Editing an antibody against RimI

The target is the ribosomal protein S18 acetylase RimI from Gammaproteobacteria.

Target sequence: MNRVRKARADDAPRLWQLRIDAILCGCRGHYPRALLDRWTQGTLNNEFVNQVRERFWVIEQCRRVIASGTIDLDSGKLDAIFVCPSAMGTGVGRNMMNHLQHLALDAGLTQIHLEATLNAASFYRRLGFKGDTPSLYHSPRGFNLACILMHKPIA

Starting antibody Fv, numbered sequentially along each chain: VH: EVQLVESGGGLVQPGGSLRLSCAASGFTPSKNQFHWVRQAPGKGLEWVASIFTNDGSTYYADSVKGRFTISADTSKNTAYLQMNSLRAEDTAVYYCARTDFNDTIKYQFAMEYWGQGTLVTVSS VL: DIQMTQSPSSLSASVGDRVTITCRASQSKFIVLAWYQQKPGKAPKLLIYSHTNLQSGVPSRFSGSRSGTDFTLTISSLQPEDFATYYCQQLDLSTWIYTFGQGTKVEIK

Predicted structure:
């Protein structure tokens, strides 16, 4: 039974590892290995803990966190959408997206948007996102990630 | 005014080495790529190598992997191409090109800026 | 890797003609395509980026379009300064590999 809830600060270690696992599993074959290694290296820091506390939503299954996601309710930007590898392809990503879209509607937004990794663009299209504009995410850690700008009108 | 100026071309024997330089001037500070693109006499354009200057990551055409090395010195706004084990088929005009990435949403992902090229001739 | 087929290799046209040049990619996903003009003895000049976007300072008679893996450069009314060689160039975003088409020489009829 999946439960959507706001993240707590003590979720941060699990969310840090979930991020790593999702990137290495989901993005393999779509980006150079060296880039994925740079994206996932490092250790949990206080800035991540603060963002988890302030911005993250999680999905629990059997009291284990299996997905994350955020939305900036001022801009409508979705971010940090990760599903653990064992739950990929089971509808968990759609469940998270439905929740974040509901928050956007409640906040009065008429559109949501995101920067999709190359491997995730097809998933977002199945959820009604549009757009094929390539972009480049410039990591504060000094690497560059190709992405696709996508948006979805909401009612 | 923005400008890219290549230098270091010349005549070299097969198996030899050359180092090309590309000095950039007049550019607003940005995250960027430098590219090397070559054109053999009477032939089309062939991409050779690229570097992202903010993280040093490099990419090469299969025809030059293991023989050529692209690098950059961000303090001098200059890119380099070290060419080793040169072959006759490496004879070409070598162009420096550049892509700037700024904070706008729409990146060009294209070679917006070009130098005028430097000739490399590999002949015995 | 991704292969580009540019056609025609050359064409003859008169001032005022509509000119169409095509590039076909071997795959459609994660490709960004640009078009360049090159005159003899000169460096290439960017015309179109990201398939359809006109570069600043390029005349509006130039346009780009995409249908699946087919990319087209159109010159709506050819001018004397447009006699040149044109190249398409793709970027594979997943590998950062750039590939140029073989070129199309546009000559005076």
């Amino acid at each position: 039974m999946n439960r959507v809830r706001k993240a707590r600060a003590d979720d941060a270690p699990r969310l840090w590892q979930l991020r790593i696992d999702a990137i290495l599993c989901g993005c393999r074959g779509h980006y150079p290995r060296a880039l994925l290694d740079r994206w996932t290296q490092g250790t949990l820091n206080n800035e991540f803990v603060n963002q988890v506390r302030e911005r993250f939503w999680v999905i629990e299954q059997c009291r284990r966190v299996i997905a994350s996601g955020t939305i900036d309710l001022d801009s409508g930007k979705l971010d940090a959408i990760f599903v653990c590898p064992s739950a990929m392809g089971t509808g968990v990503g759609r469940n998270m997206m439905n929740h974040l879209q509901h928050l956007a509607l409640d906040a009065g937004l008429t559109q949501i948007h995101l920067e999709a990794t190359l491997n995730a663009a097809s998933f977002y299209r199945r959820l009604g996102f549009k757009g094929d504009t390539p972009s480049l995410y410039h990591s504060p850690r000094g690497f560059n990630l190709a992405c696709i700008l996508m948006h979805k009108p909401i009612a | 005014e923005v400008q890219l100026v290549e230098s270091g071309g010349g005549l070299v024997q097969p198996g030899g080495s050359l180092r090309l330089s590309c000095a950039a001037s007049g550019f607003t500070p940005s995250k960027n790529q430098f590219h090397w693109v070559r054109q053999a006499p009477g032939k089309g354009l062939e991409w050779v190598a690229s570097i992202f200057t903010n993280d040093g990551s490099t990419y090469y055409a299969d025809s030059v992997k293991g023989r050529f090395t692209i690098s950059a010195d961000t303090s001098k706004n200059t890119a380099y191409l070290q060419m080793n084990s040169l072959r006759a088929e490496d004879t070409a005009v070598y162009y420096c090109a550049r892509t700037d990435f700024n904070d706008t949403i729409k990146y060009q992902f294209a070679m917006e800026y070009w130098g005028q090229g430097t000739l490399v001739t590999v002949s015995s | 890797d991704i292969q580009m087929t540019q056609s025609p290799s050359s064409l003859s046209a008169s001032v005022g003609d509509r000119v169409t040049i095509t590039c076909r990619a071997s795959q459609s996903k994660f490709i960004v395509l640009a078009w360049y003009q090159q005159k003899p003895g000169k460096a290439p000049k960017l015309l179109i980026y990201s398939h359809t976007n006109l570069q600043s300072g390029v005349p509006s008679r130039f346009s780009g379009s995409r249908s699946g893996t087919d990319f087209t450069l159109t010159i709506s009314s050819l001018q004397p300064e447009d006699f040149a060689t044109y190249y398409c160039q793709q970027l594979d975003l997943s590998t950062w590999i750039y590939t140029f088409g073989q070129g199309t020489k546009v000559e005076i009829k």

All structures and outcomes here are computed from a model's assessment of the interface, so they are predictions rather than measurements.

The first step changes heavy tyrosine 107 to glutamine in CDR-H3, and predicted affinity holds about level. Tyrosine rests against target Ser135 and Leu136 and hydrogen bonds to His138. Glutamine keeps the Leu136 packing and bonds to that residue's backbone instead, apparently an even trade. The starting design remains the current lead.

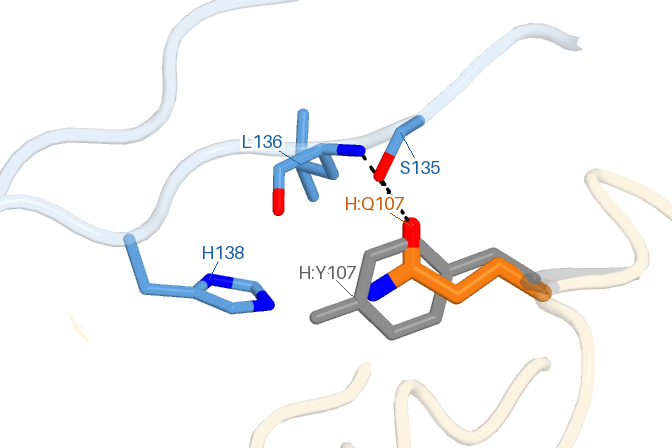
Heavy tyrosine 107 to glutamine near target Ser135, Leu136 and His138, with the old side chain gray, the new one orange and target residues blue. Dashes in these pictures mark polar contacts in a single prediction; the text follows the consensus of the predictions, so the two can differ.

Next, heavy phenylalanine 101 to tyrosine, also in CDR-H3, improves the modelled interface. Both rings lie against target Leu136 and His138. The added hydroxyl may suit a partly exposed site, but no new hydrogen bond explains the gain. Tyr101 joins the current lead.

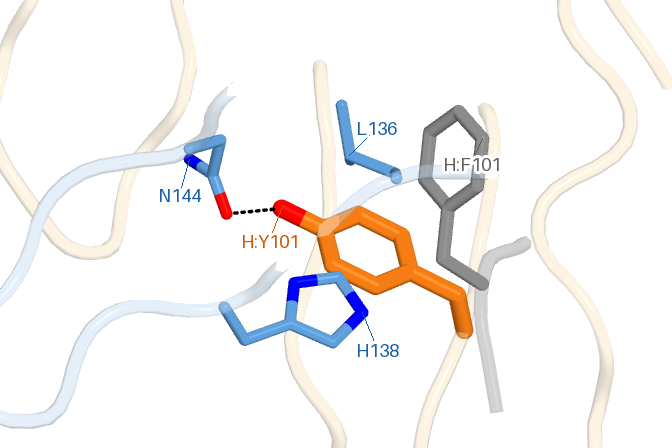
Heavy phenylalanine 101 to tyrosine near target Leu136, His138 and Asn144.

Pairing heavy asparagine 54 to proline with heavy lysine 106 to arginine makes predicted affinity fall sharply. Asn54 in CDR-H2 hydrogen bonds to target Asn144, while Lys106 in CDR-H3 has no lasting contact. The variant cannot be placed reliably on the target. Proline lacks the bonding amide and constrains the backbone, a plausible cause, though the edits are not tested separately. Both are dropped.

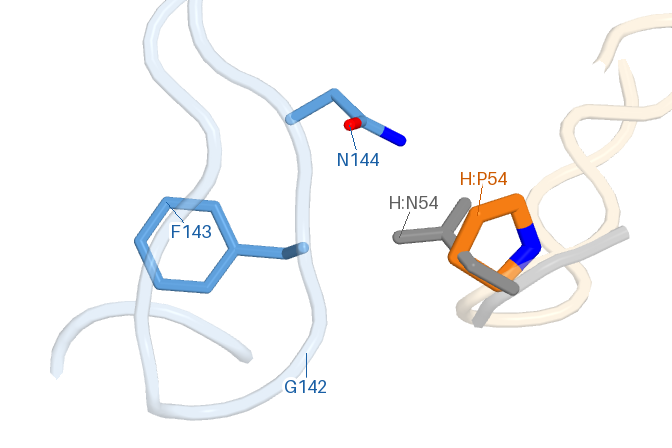
Heavy asparagine 54 to proline, laid onto the earlier design's pose, near target Gly142, Phe143 and Asn144.

With heavy aspartate 55 to tyrosine and light valine 32 to aspartate, the modelled interface deteriorates severely. Asp55 in CDR-H2 forms a salt bridge with target Arg38, and Val32 in CDR-L1 touches target Pro134. The pair removes that charge match and puts a charge where a nonpolar contact was. No dependable pose emerges, either edit could be responsible, and neither is kept.

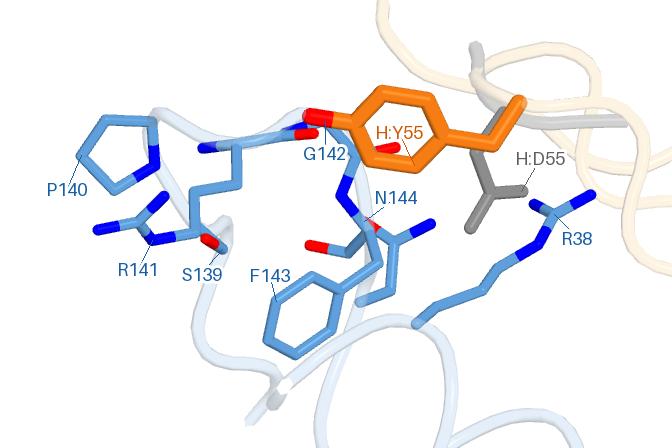
Heavy aspartate 55 to tyrosine, laid onto the earlier design's pose, near target Arg38 and Ser139 through Asn144.

Heavy tyrosine 107 to glutamine returns, now alongside Tyr101, and again the score is essentially unchanged. Here Tyr107 only packs against target Leu136. Glutamine does too, adding hydrogen bonds to target Ser135 and the Leu136 backbone. Such bonds may merely replace ones made with water. Tyr107 stays.

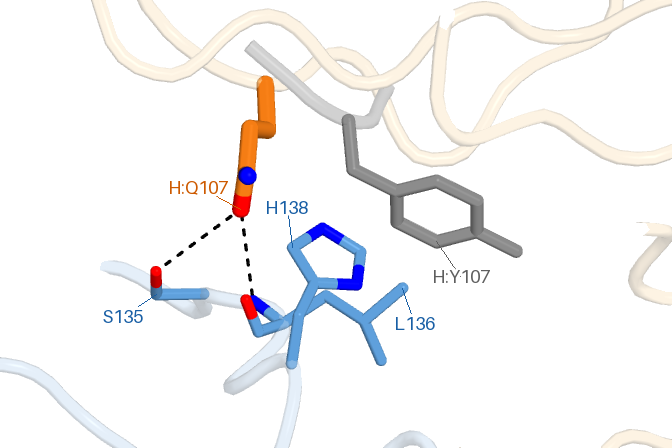
Heavy tyrosine 107 to glutamine near target Ser135, Leu136 and His138.

The following step combines heavy lysine 31 to isoleucine with light tryptophan 96 to methionine, and predicted affinity rises. In CDR-H1, Ile31 meets target His138 as lysine did, but without a charge. In CDR-L3, Met96 gives up tryptophan's contact with target Leu136. Meanwhile light Phe30 reaches target Ile148, light Leu93 reaches Pro134, and heavy Tyr101 leaves His138. The light chain may be settling more snugly, but neither edit can be credited alone. Both enter the current lead.

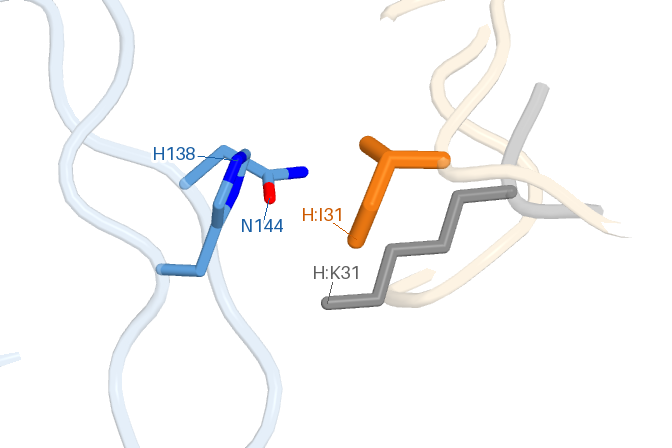
Heavy lysine 31 to isoleucine near target His138 and Asn144.

Changing heavy glutamine 108 to lysine gives a design that is superior by the score. Neither side chain at this CDR-H3 position steadily touches the target, so contacts do not explain the result. An effect on loop shape or overall charge is possible. Lys108 is carried forward.

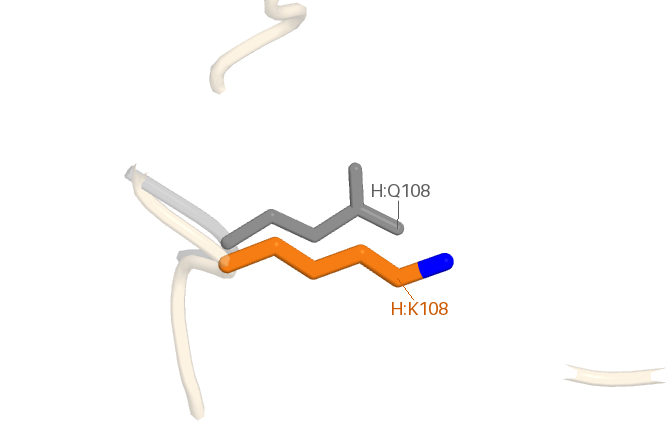
Heavy glutamine 108 to lysine, with no target residue close enough to be drawn.

After light leucine 93 to phenylalanine in CDR-L3, the modelled interface deteriorates. Leucine sits against target Leu118, Pro134 and Ala146. The larger ring retains these neighbours and adds Ser135 and Cys147, yet touching more need not mean fitting better. This nonpolar patch may prefer leucine's shape, and Leu93 stays.

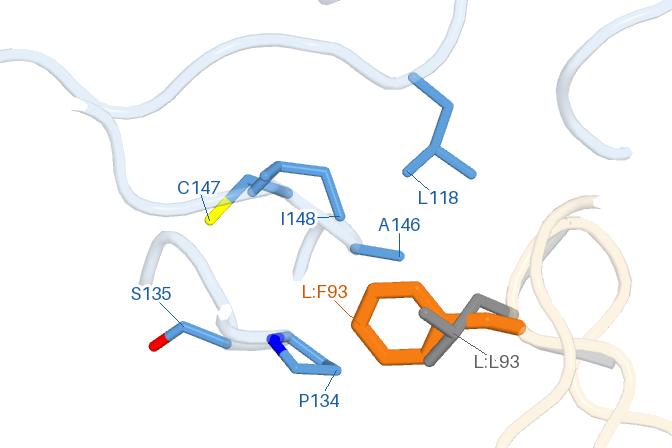
Light leucine 93 to phenylalanine near target Leu118, Pro134, Ser135, Ala146, Cys147 and Ile148.

Predicted affinity falls steeply with heavy serine 57 to arginine in CDR-H2. Serine makes no steady contact, whereas arginine reaches target Leu35. Nearby, heavy Asp55 gains a hydrogen bond to target Asn144 but loses its salt bridge with Arg38. The new positive charge may repel Arg38 or compete with it for the aspartate. The edit is discarded.

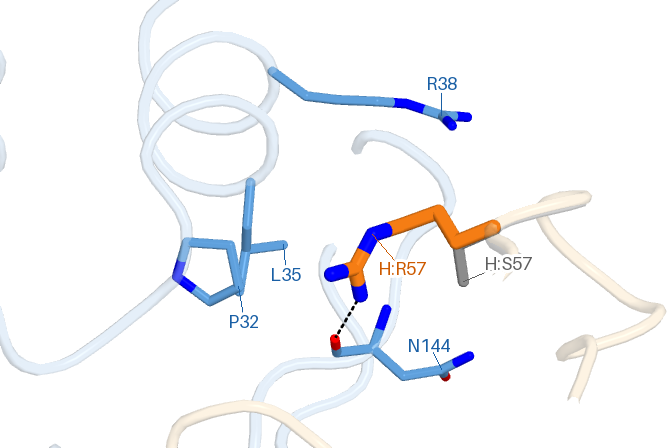
Heavy serine 57 to arginine near target Pro32, Leu35, Arg38 and Asn144.

Heavy isoleucine 31 to glutamine, together with heavy asparagine 54 to phenylalanine, is inferior by the score. Gln31 still lies against target His138 and adds hydrogen bonds to it and to Asn144. Phe54 trades its predecessor's Asn144 bond for packing on target Gly142, and heavy Phe52 loses touch with Asn144. Disturbing CDR-H2 may outweigh the new bonds, although the effects cannot be separated. The current lead stands.

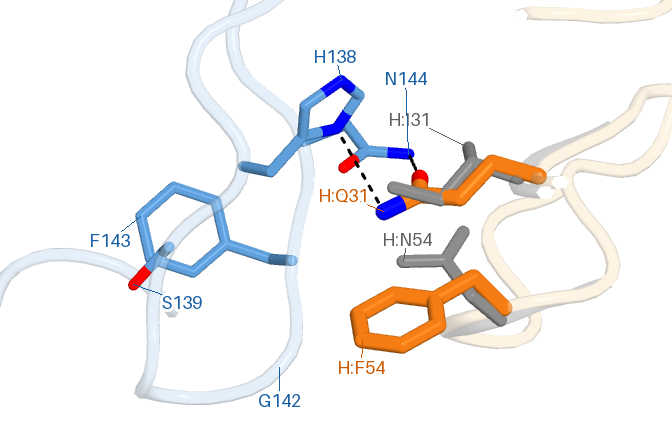
Heavy asparagine 54 to phenylalanine and isoleucine 31 to glutamine near target His138, Ser139, Gly142, Phe143 and Asn144.

On changing heavy aspartate 55 to leucine, the modelled interface deteriorates greatly. Aspartate provides the salt bridge and a backbone hydrogen bond with target Arg38, bonds to the Asn144 backbone and touches Phe143. Leucine only packs against target Gly142 and Phe143. Light Met96 gains target Leu136, but heavy Asn54 and Tyr107 lose their hydrogen bonds and light Leu93 leaves target Leu118. Leucine seems to offer too little in return for the polar anchor, so Asp55 stays.

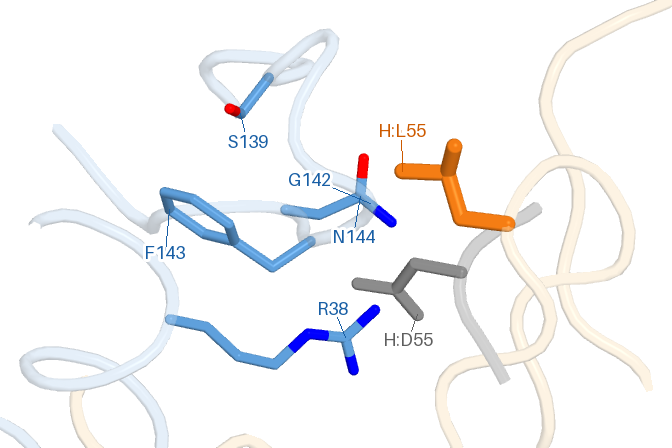
Heavy aspartate 55 to leucine near target Arg38, Ser139, Gly142, Phe143 and Asn144.

The next step joins heavy tyrosine 101 to phenylalanine with heavy phenylalanine 109 to valine, and predicted affinity falls a long way. Phe101 keeps target Leu136 and regains His138. In CDR-H3, Phe109 spans target Pro134, Ser135 and Leu136, a strand that the short valine no longer holds. Heavy Tyr107 shifts from target Leu136 and His138 toward Thr133, and heavy Asp55 loses its backbone bond with Arg38. The missing ring probably matters, but the step also undoes an earlier gain. Neither edit is retained.

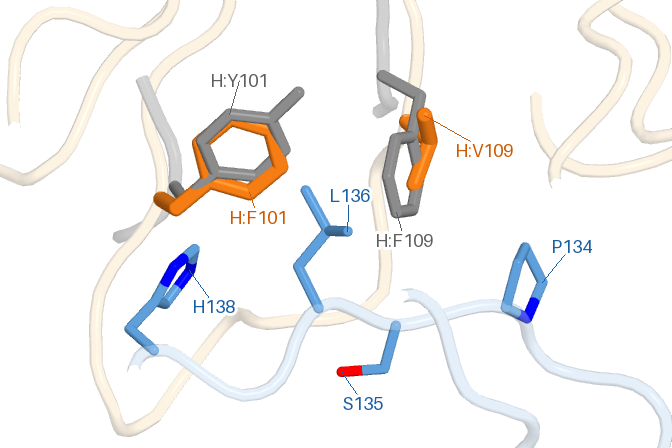
Heavy phenylalanine 109 to valine and tyrosine 101 to phenylalanine near target Pro134, Ser135, Leu136 and His138.

Heavy isoleucine 31 to arginine, with heavy tyrosine 101 to phenylalanine, proves inferior by the score. Arg31 keeps the contact with target His138, and Phe101 again touches both Leu136 and His138. Heavy Tyr107 loses its packing against target Ser135 and its bond to His138. The result fits the earlier preference for Tyr101, leaving arginine's own effect unclear. The current lead is unchanged.

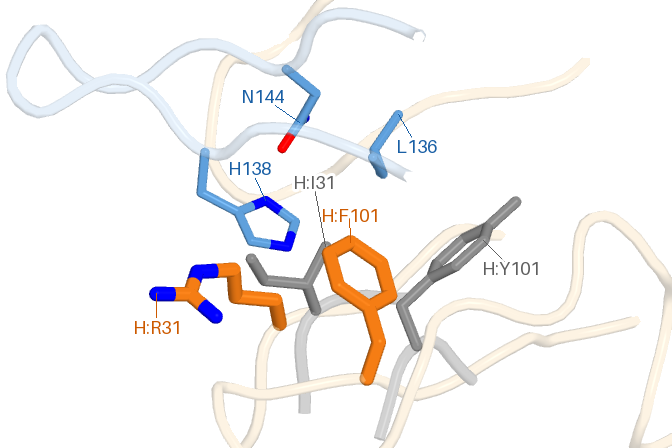
Heavy tyrosine 101 to phenylalanine and isoleucine 31 to arginine near target Leu136, His138 and Asn144.

When heavy phenylalanine 52 to proline accompanies heavy asparagine 54 to valine, the modelled interface deteriorates drastically. Phe52 lies against target Leu136 and Asn144, and Asn54 bonds to Asn144. The variant has no trustworthy pose. Losing both ring and amide, perhaps with a distorted CDR-H2, could account for this, and both edits are set aside.

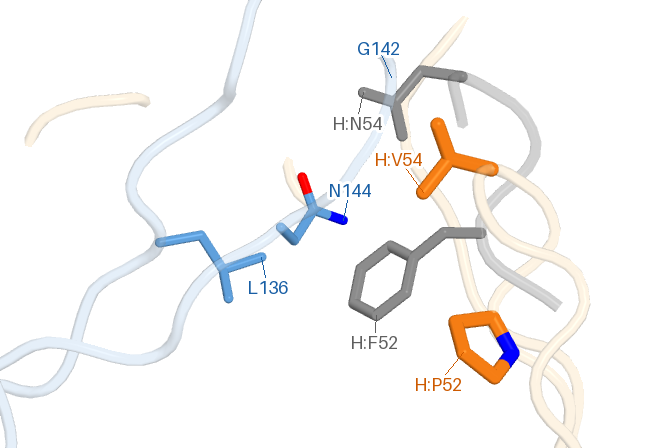
Heavy asparagine 54 to valine and phenylalanine 52 to proline near target Leu136, Gly142 and Asn144.

Heavy aspartate 55 to phenylalanine leaves predicted affinity about where it was. The bonds to target Arg38 and Asn144 disappear, and the ring lies along Gly142, Phe143 and Asn144. A broad, flat side chain may recover through packing what leucine could not, so the salt bridge appears replaceable. With no gain, Asp55 remains.

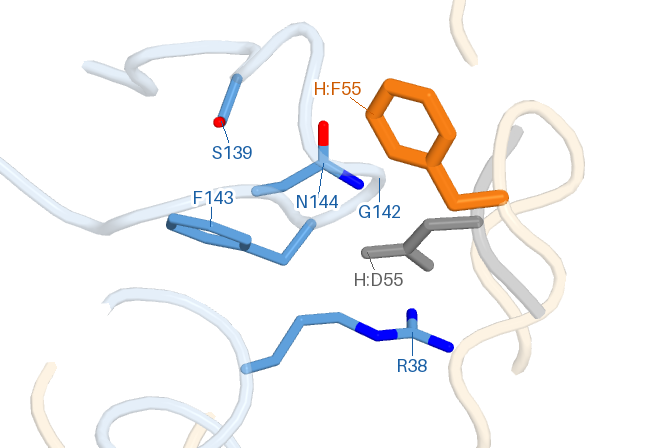
Heavy aspartate 55 to phenylalanine near target Arg38, Ser139, Gly142, Phe143 and Asn144.

With light leucine 93 to isoleucine, predicted affinity falls. Both isomers touch target Leu118, Pro134 and Ala146, so the contacts alone give no explanation. Isoleucine branches closer to the backbone and, like phenylalanine, may match this patch less well. Leu93 is kept.

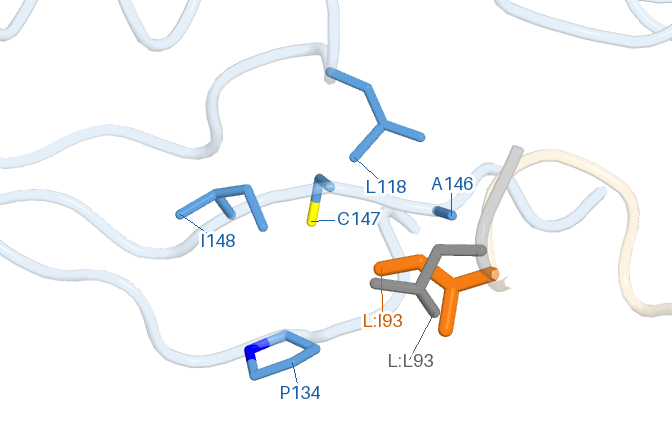
Light leucine 93 to isoleucine near target Leu118, Pro134, Ala146, Cys147 and Ile148.

The best design carries heavy Ile31, Tyr101 and Lys108 with light Met96. It is far superior to the start by the score, and its interface is predicted with confidence.

Final sequence: VH: EVQLVESGGGLVQPGGSLRLSCAASGFTPSINQFHWVRQAPGKGLEWVASIFTNDGSTYYADSVKGRFTISADTSKNTAYLQMNSLRAEDTAVYYCARTDYNDTIKYKFAMEYWGQGTLVTVSS VL: DIQMTQSPSSLSASVGDRVTITCRASQSKFIVLAWYQQKPGKAPKLLIYSHTNLQSGVPSRFSGSRSGTDFTLTISSLQPEDFATYYCQQLDLSTMIYTFGQGTKVEIK

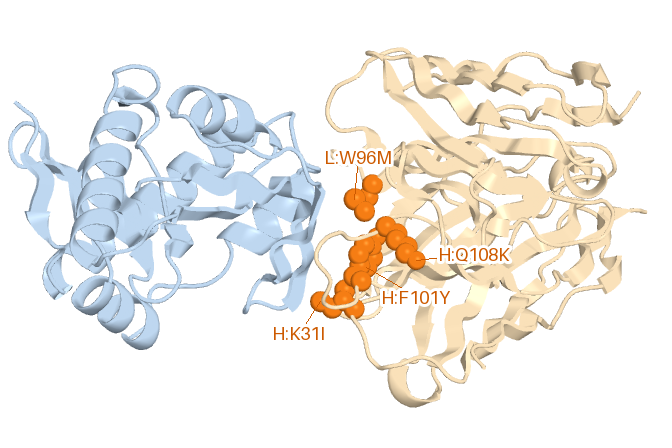
The final complex, with the target pale blue, the antibody pale orange and side chains that differ from the start as orange spheres.

For this target, the predictions favor aromatic cover over the strand from Pro134 to His138, supplied by heavy Phe52, Tyr101, Tyr107 and Phe109. Tyrosine is preferred to phenylalanine at heavy 101, while heavy 107 also accepts glutamine. Target Leu118, Pro134, Ala146 and Ile148 take nonpolar partners from light Phe30, Val32 and Leu93, with leucine the best residue tried at 93. Heavy Ile31 and light Met96 are favored as a pair, and heavy Lys108 helps without steady contact.

Around target Arg38 and Asn144, the predictions favor keeping the heavy Asn54 amide and either aspartate or phenylalanine at heavy 55. They argue against leucine at heavy 55 and arginine at heavy 57 and, on the weaker evidence of paired edits, against proline in CDR-H2, a small residue at heavy 109 and a negative charge at light 32.